# Exploring mutations in a minibinder against apx1049

The target was apx1049, a de novo designed apixaban-binding protein.

Target sequence: SGGSSARIAKAKKLIYKLEKLWNARDNDGILKLFKDDAVFNLNGVPYKGKEAIKKVLESAPKAKYKITKIDIKIVGNEIIVNVDVLATGPSGFTLKVKSTITFDEDMKITSYEVNLEGS

Starting binder sequence: MPPDFAFLGEPKDPEIRRTIRRILRAVAANLREEMRGVDEDDPLARAARRLIREVEAEGDRASVRHVFEAFFLANEFAEQRAR

In silico complex, binder last:
């Protein structure tokens, strides 16, 4: 439907906004996209709420982040986005990162799962 | 000053732990390359050698904190080399 198409387009725009924010090290900008009670999961370990999430973001190393694939699905009132990312350090060392980001009906992030997969 | 990585927990899932250990071995190899030609007494080199020993020791270590620490150290070496 037209509503589904509009929400998919907005989700895609937000994912590219996230890429820009990650590359700018703009953690406050990233945090503004989250709901207050959102959960960030890093390789199976949950961090609940913006205070804990901020600490994880602040600990993340400097890297160049590049989106290589986006898959967007509507599930009920939520939008679930699977994102493939390459994170490259200054030496050229690269990690593959798989993320799953869930947006609620207000297009706020309720769940952000990150799995470091390897090089 | 390095970030405080201590709050980063360890996963319980064996498959996730195996993936993290594989990543740690790869970053340790990268740190060895970054240390080539660096003074043995350099504080970054000492920190990197300590991390490499922890990563390469047999055991059940599988924490993202060590991945983040390894990346931080690699970044610091790259910045130092550019000076």
């Amino acid at each position: 439907s037209g509503g589904s198409s509009a929400r998919i387009a907005k989700a895609k725009k937000l994912i590219y906004k996230l890429e820009k924010l990650w590359n700018a090290r703009d953690n406050d900008g990233i945090l503004k996209l989250f709901k207050d009670d959102a959960v960030f999961n890093l390789n199976g370990v949950p961090y609940k709420g913006k205070e804990a999430i901020k600490k994880v973001l602040e600990s993340a190393p400097k890297a160049k982040y590049k989106i290589t694939k986006i898959d967007i699905k509507i599930v009920g009132n939520e939008i679930i986005v699977n994102v493939d990312v390459l994170a490259t350090g200054p030496s050229g060392f690269t990690l593959k990162v798989k993320s799953t980001i869930t947006f609620d009906e207000d297009m706020k992030i309720t769940s952000y799962e990150v799995n470091l997969e390897g090089s | 000053m390095p970030p405080d990585f201590a709050f980063l927990g360890e996963p319980k899932d064996p498959e996730i732990r195996r993936t993290i250990r594989r990543i740690l071995r790869a970053v340790a190899a990268n740190l060895r390359e970054e240390m080539r030609g660096v003074d043995e007494d350099d504080p970054l080199a000492r920190a990197a050698r300590r991390l490499i020993r922890e990563v390469e020791a047999e055991g059940d270590r599988a924490s993202v904190r060590h991945v983040f620490e390894a990346f931080f150290l690699a970044n610091e070496f790259a910045e130092q080399r550019a000076r």

All structures and binding outcomes here were computed rather than measured.

## 1. Position 5

The first mutation was F to I at position 5, a binder loop residue that rested against target S59. The variant was predicted to keep about the same affinity, and the starting design was retained. I5 only grazed S59, suggesting that the ring's contact contributed little.

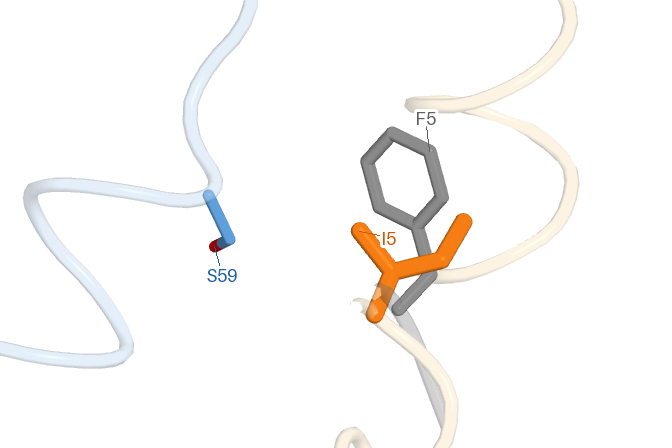
F to I at position 5 beside target S59, with the old side chain gray, the new one orange and the target blue. Throughout, dashed lines are the polar contacts of just the one model drawn; the description keeps to bonds found in a majority of the models.

## 2. Positions 7 and 10

This variant combined two loop mutations, F to V at position 7 and E to D at position 10. F7 had lain against target Y47, K55, V56 and S59, while E10 skimmed target V45. In predicted binding, the pair was a large step backward. No reliable binding arrangement emerged, and neither shortened side chain could be blamed individually.

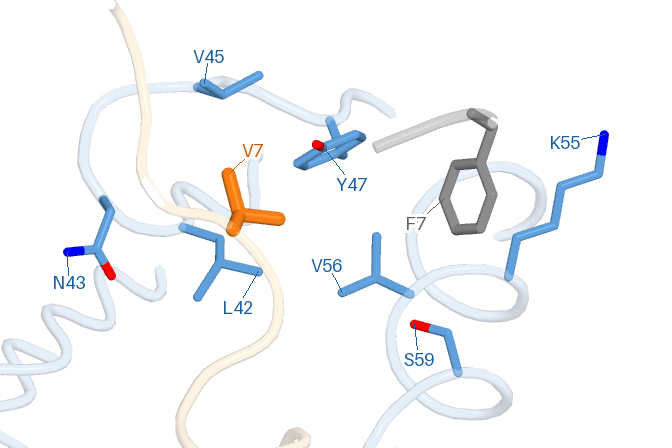
F to V at position 7, overlaid on the earlier pose near target Y47, K55, V56 and S59.

## 3. Position 71

F to I at position 71 altered a helix 3 residue that touched target P61, F93 and L95. Predicted affinity improved, making this the best design so far.

Of those contacts, I71 kept only P61. Elsewhere, binder R22 gained a hydrogen bond to the backbone of target E117, binder F7 traded target S59 for A52, and binder L8 traded target Y47 for V56. A smaller but still hydrophobic side chain may have let the binder settle more comfortably.

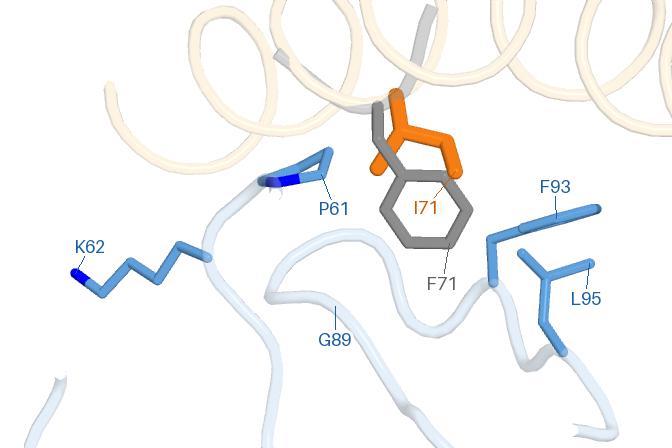
F to I at position 71, with target P61, F93 and L95.

## 4. Positions 16, 64 and 79

I to H at position 16 in helix 1 accompanied V to A at position 64 and E to F at position 79 in helix 3. On the target, I16 had contacted N43, V64 had contacted L42, N43 and L116, and E79 had formed a salt bridge with K62. The variant lost much of its predicted affinity and could not be placed with confidence. Reduced hydrophobic packing and the missing charge pair were both plausible causes.

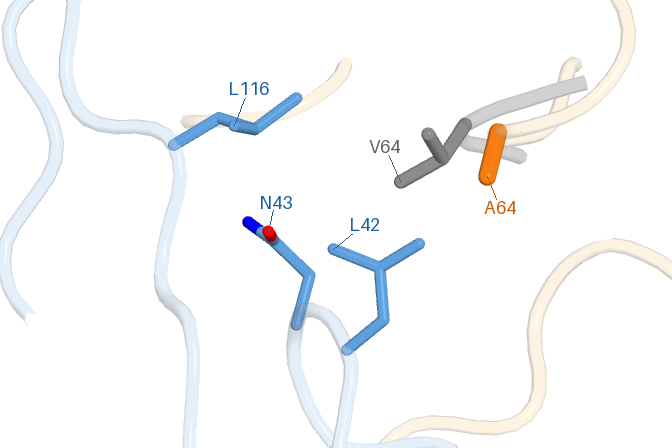
V to A at position 64, overlaid on the earlier pose near target L42, N43 and L116.

## 5. Positions 3 and 64

P to R at position 3 changed a loop contact with target S59, and V to Y at position 64 changed the residue nestled against target L42, N43 and L116. In modelled binding, this was a major setback from the best design so far. R3 hydrogen-bonded to the backbone of target E58, but Y64 retained only L42. Tyrosine may have been too bulky for the site, although its effect was not isolated.

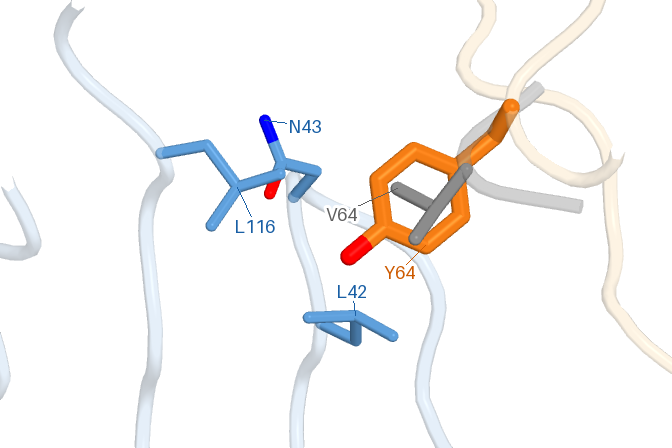
V to Y at position 64, with target L42, N43 and L116.

## 6. Position 16

I to K at position 16 put a charge where helix 1 met target N43. Predicted affinity was roughly retained, and the mutation was not adopted. K16 still touched N43 and added a hydrogen bond to target N115, while binder R22 lost its bond to target E117. These and other small shifts may have cancelled out.

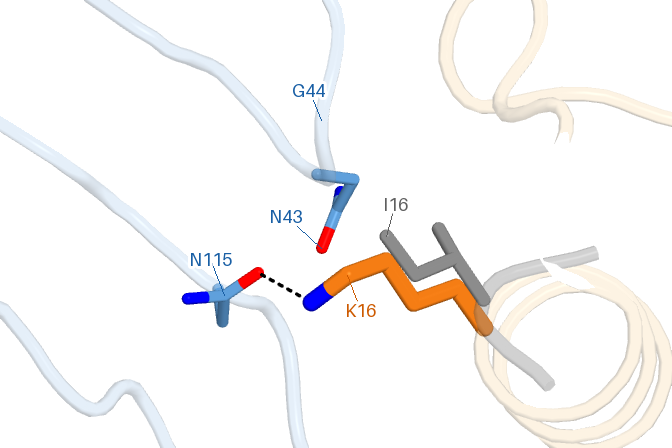
I to K at position 16, with target N43, G44 and N115.

## 7. Positions 34, 64 and 75

The mutations were E to N at position 34, V to E at position 64 and N to F at position 75. E34 in helix 1 had touched target S91, and V64 target L42, N43 and L116. N75 in helix 3 had hydrogen-bonded to the backbone of target K62 and touched target P90.

The variant was predicted to lose affinity sharply, and it yielded no dependable complex. A charge beside the target's leucines could have been costly, as could a phenylalanine unable to replace asparagine's hydrogen bond.

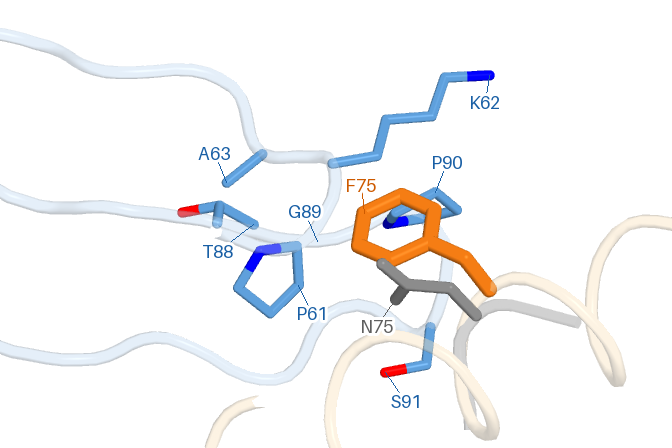
N to F at position 75, overlaid on the earlier pose near target K62, P90 and S91.

## 8. Positions 6 and 34

A to S at position 6 affected a loop residue with no lasting target contact, while E to Q at position 34 affected the helix 1 contact with target S91. In predicted binding, the pair was an improvement, and both mutations joined I71 in the best design so far.

S6 remained unengaged, whereas Q34 kept its contact and added a hydrogen bond to the S91 backbone. Binder I71 also reached target L95. Glutamine's amide can donate a hydrogen bond where charged glutamate cannot, which may explain the gain, though S6 could have contributed.

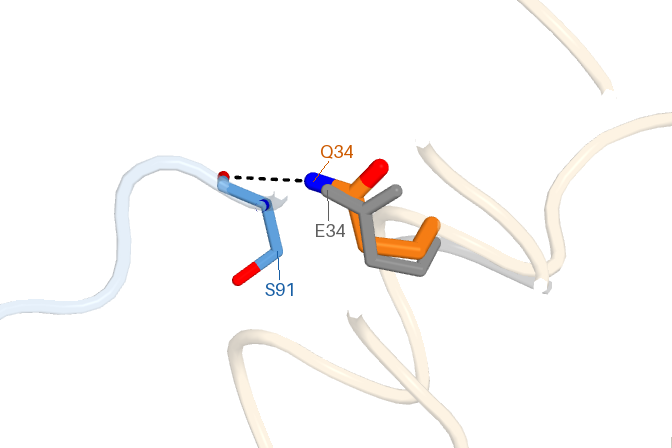
E to Q at position 34, with target S91.

## 9. Position 20

I to E at position 20 replaced a helix 1 residue that leaned on target N43. Computed affinity fell far below that of the best design so far, and the binder's placement became uncertain. The position probably needed a nonpolar side chain, since shielding a carboxylate from water is costly.

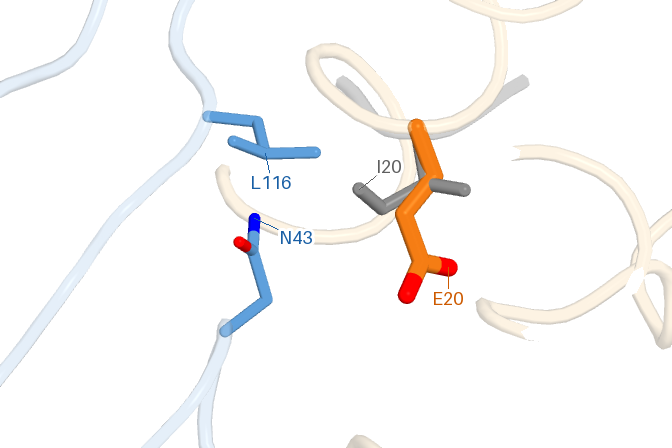
I to E at position 20, overlaid on the earlier pose near target N43 and L116.

## 10. Positions 7, 27 and 59

This variant carried F to V at position 7, V to A at position 27 and G to P at position 59. F7 had covered target Y47, K55, V56 and S59, V27 in helix 1 had touched target F93, and binder loop residue G59 had no regular target partner. The variant gained predicted affinity, and all three mutations were carried forward.

V7 kept only K55, but neighbouring binder L8 took up V56 and S59, and A27 still met F93. Repacking, or loop stiffening by proline, might have helped. The result also showed that V7, present in variant 2, was acceptable in this different setting.

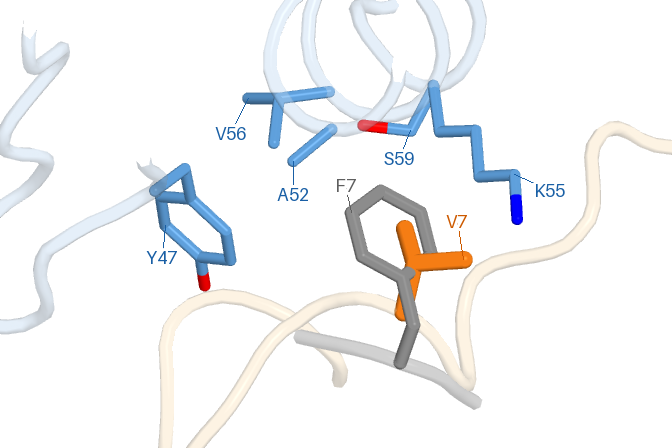
F to V at position 7, with target Y47, K55, V56 and S59.

## 11. Positions 3, 19 and 74

P to S at position 3 came with T to V at position 19 in helix 1 and A to H at position 74 in helix 3. P3 had touched target S59, T19 target E117, and A74, only faintly, target S91. In predicted binding, the set was a step backward. S3 lost its contact, V19 and H74 merely brushed the target, and binder L8 and I20 each lost a contact. Looser packing was a likely cause.

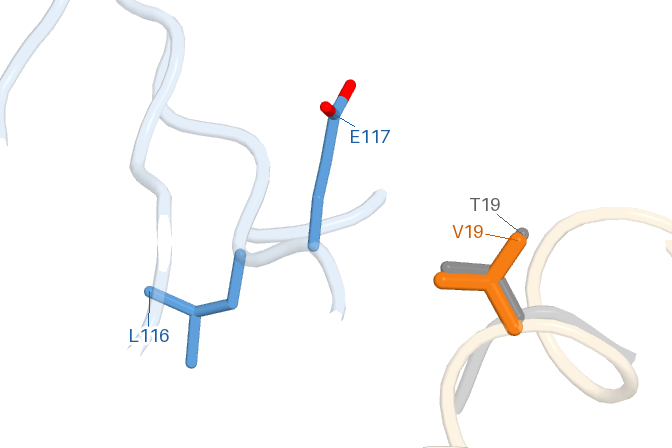
T to V at position 19, with target L116 and E117.

## 12. Positions 7, 23 and 30

The mutations were V to P at position 7, I to A at position 23 and N to Q at position 30. V7 had touched target K55. In helix 1, I23 had lain across target L116, E117 and G118, while N30 had hydrogen-bonded to target S91 and touched target F93.

Predicted affinity was greatly diminished, with no trustworthy binding mode. Alanine may have left a gap against the target strand, but a constrained loop or a longer amide could also have interfered.

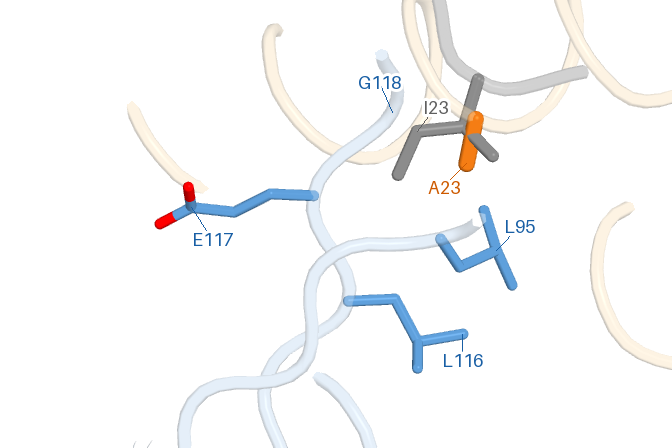
I to A at position 23, with target L95, L116, E117 and G118.

## 13. Positions 16 and 24

Helix 1 received I to P at position 16 and L to K at position 24. I16 had rested on target N43, while L24 had no persistent target contact. The variant roughly kept its predicted affinity and was not adopted. P16 scarcely reached N43, and K24 stayed out of the interface. Together with variant 6, this suggested that isoleucine at position 16 was dispensable.

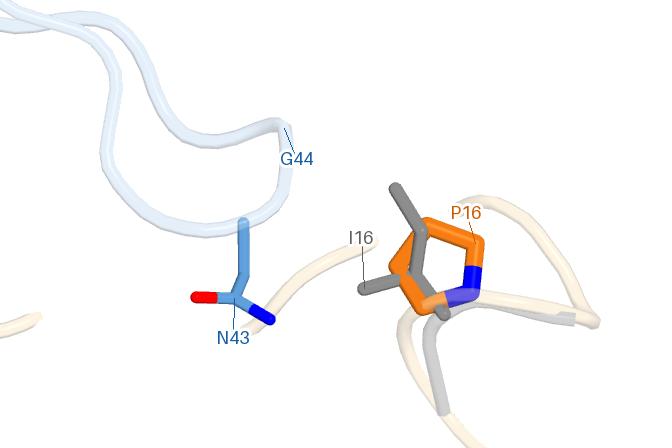
I to P at position 16, with target N43 and G44.

## 14. Position 23

I to E at position 23 introduced a charge where the binder met target L116, E117 and G118. In computed binding, this was a large step backward. E23 kept G118 and hydrogen-bonded to the backbone of target S119, but left L116 and E117. Binder A26 and N30 also lost contact with target F93. The new polar bond apparently could not compensate for the lost hydrophobic packing.

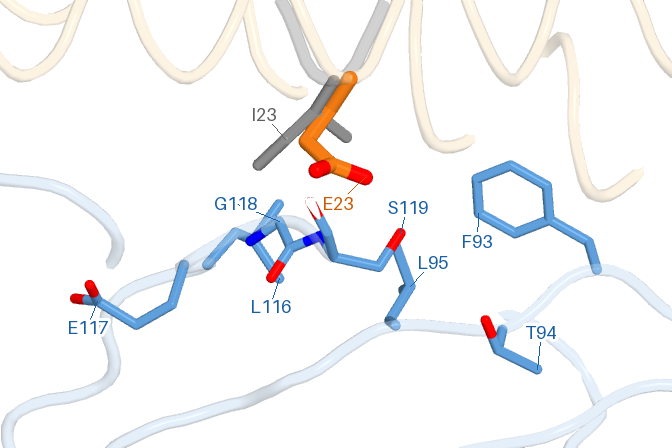
I to E at position 23, with target F93, L116, E117, G118 and S119.

## 15. Positions 16, 34 and 71

This variant joined I to K at position 16, Q to H at position 34 and I to G at position 71. I16 had touched target N43, Q34 had hydrogen-bonded to target S91, and I71 had contacted target P61, F93 and L95.

Expected affinity dropped steeply, and no convincing complex was found. Since K16 had been tolerated alone, the other mutations were likelier causes. Glycine in particular removes the hydrophobic side chain and tends to destabilize helices.

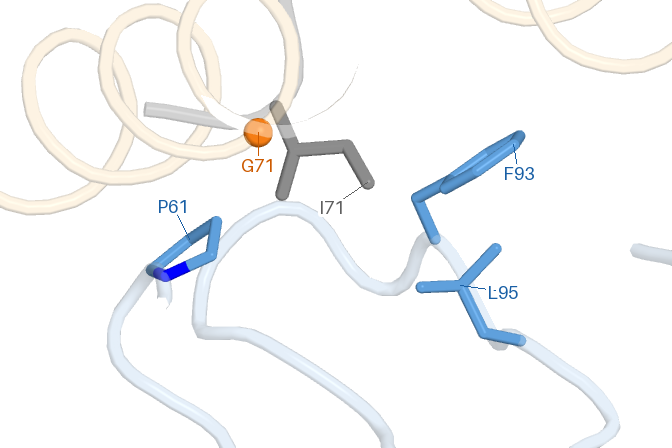
I to G at position 71, overlaid on the earlier pose near target P61, F93 and L95.

## 16. Positions 8, 23 and 27

L to E at position 8 was combined with I to T at position 23 and A to T at position 27. Loop residue L8 had touched target V56 and S59, I23 target L116 through G118, and A27 target F93. The variant suffered a large predicted loss of affinity.

The binder adopted a different pose, in which E8 made a backbone hydrogen bond with target K55, T23 grazed target V45 and T27 had no stable partner. Making these nonpolar positions polar probably undermined the original fit.

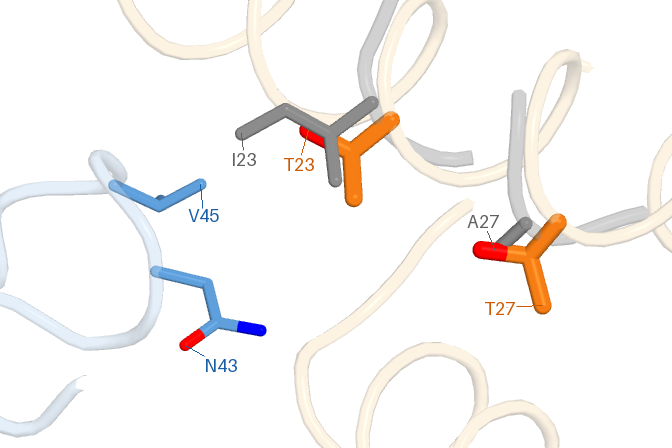
I to T at position 23 and A to T at position 27, with the old binder overlaid on the new pose near target N43 and V45.

## 17. Position 72

F to K at position 72 changed a helix 3 residue that only brushed target P61. In predicted binding, it was a step down from the best design so far. K72 brushed P61 just as lightly, so the contacts did not explain the loss.

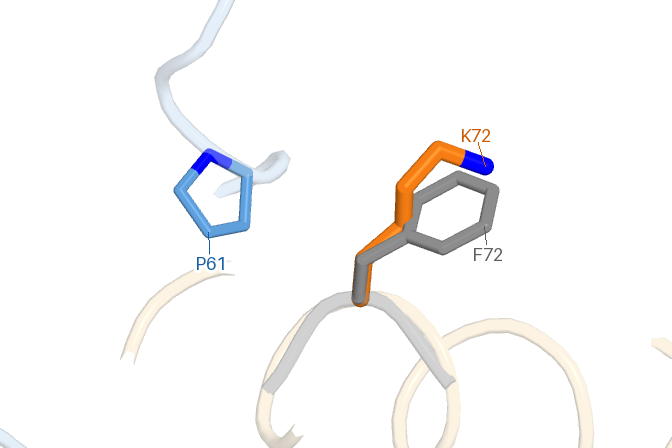
F to K at position 72, with target P61.

## 18. Positions 10 and 75

E to D at position 10 was paired with N to Q at position 75. E10 had skimmed target V45, while N75 had hydrogen-bonded to the target backbone at K62 and S91 and touched target P90. Modelled affinity was much reduced, and the binder had no reliable placement. A longer amide may have spoiled the hydrogen-bond geometry, but D10 was also present in variant 2 and remained a suspect.

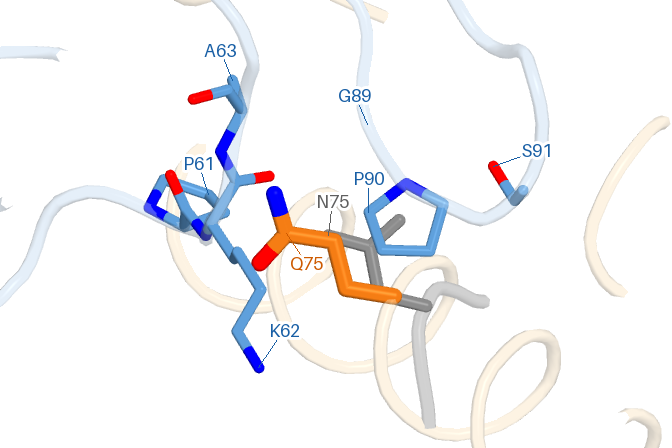
N to Q at position 75, overlaid on the earlier pose near target K62, P90 and S91.

## 19. Position 48

A to G at position 48 altered a helix 2 residue with no sustained target contact. The variant was predicted to keep about the same affinity and was not adopted. G48 also lay away from the target, which probably explained the indifference.

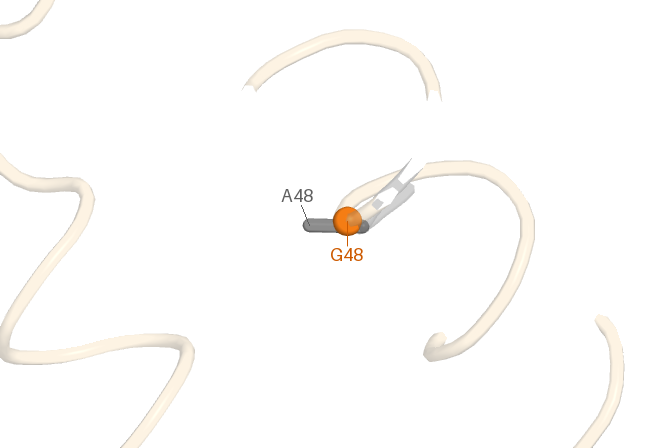
A to G at position 48, with no target residue close enough to be drawn.

## What the predictions favor

The best design overall was variant 10, with far better predicted binding than the start and a confidently modelled interface. It carried A to S at position 6, F to V at position 7, V to A at position 27, E to Q at position 34, G to P at position 59 and F to I at position 71. Only the last was shown to help on its own.

Final binder sequence: MPPDFSVLGEPKDPEIRRTIRRILRAAAANLREQMRGVDEDDPLARAARRLIREVEAEPDRASVRHVFEAIFLANEFAEQRAR

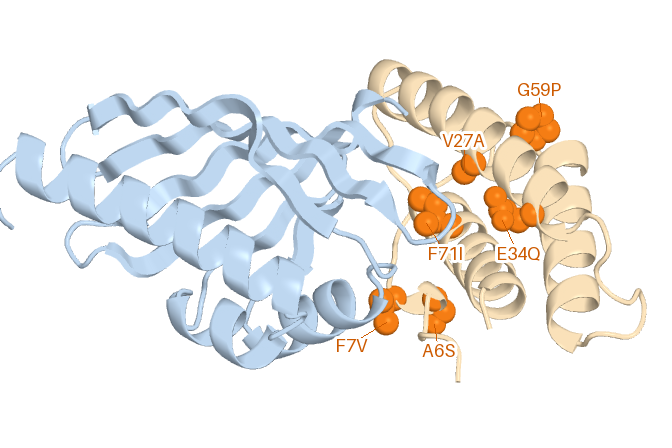
The final complex, with the target pale blue, the binder pale orange and side chains that differ from the start as orange spheres.

The predictions favored a nonpolar face built from helices 1 and 3. Binder I20 lay against target N43, I23 along target L116 through G118, and the small A26 and A27 against target F93. Binder V64 met target L42, N43 and L116, while I71 covered target P61, F93 and L95, where isoleucine was preferred to phenylalanine. Binder F68, never mutated, bridged target L42 and S59 through P61. The binder's opening loop extended this face through P3, V7 and L8 on the target helix.

Around that face, the predictions favored neutral amides that hydrogen-bond to target loops: binder N30 and Q34 to target S91, and binder N75 to the target backbone at K62 and S91. Binder E79 supplied a negative charge for target K62, while binder positions 5, 16, 24 and 48 tolerated the substitutions tried.

The predictions argued most clearly against glutamate at binder positions 20 and 23, and less strongly against lysine at 72. Combined mutations also suggested, with less certainty, avoiding a resized or charged residue at 64, a smaller one at 23, glycine at 71, aspartate at 10 and replacement of the asparagine at 75.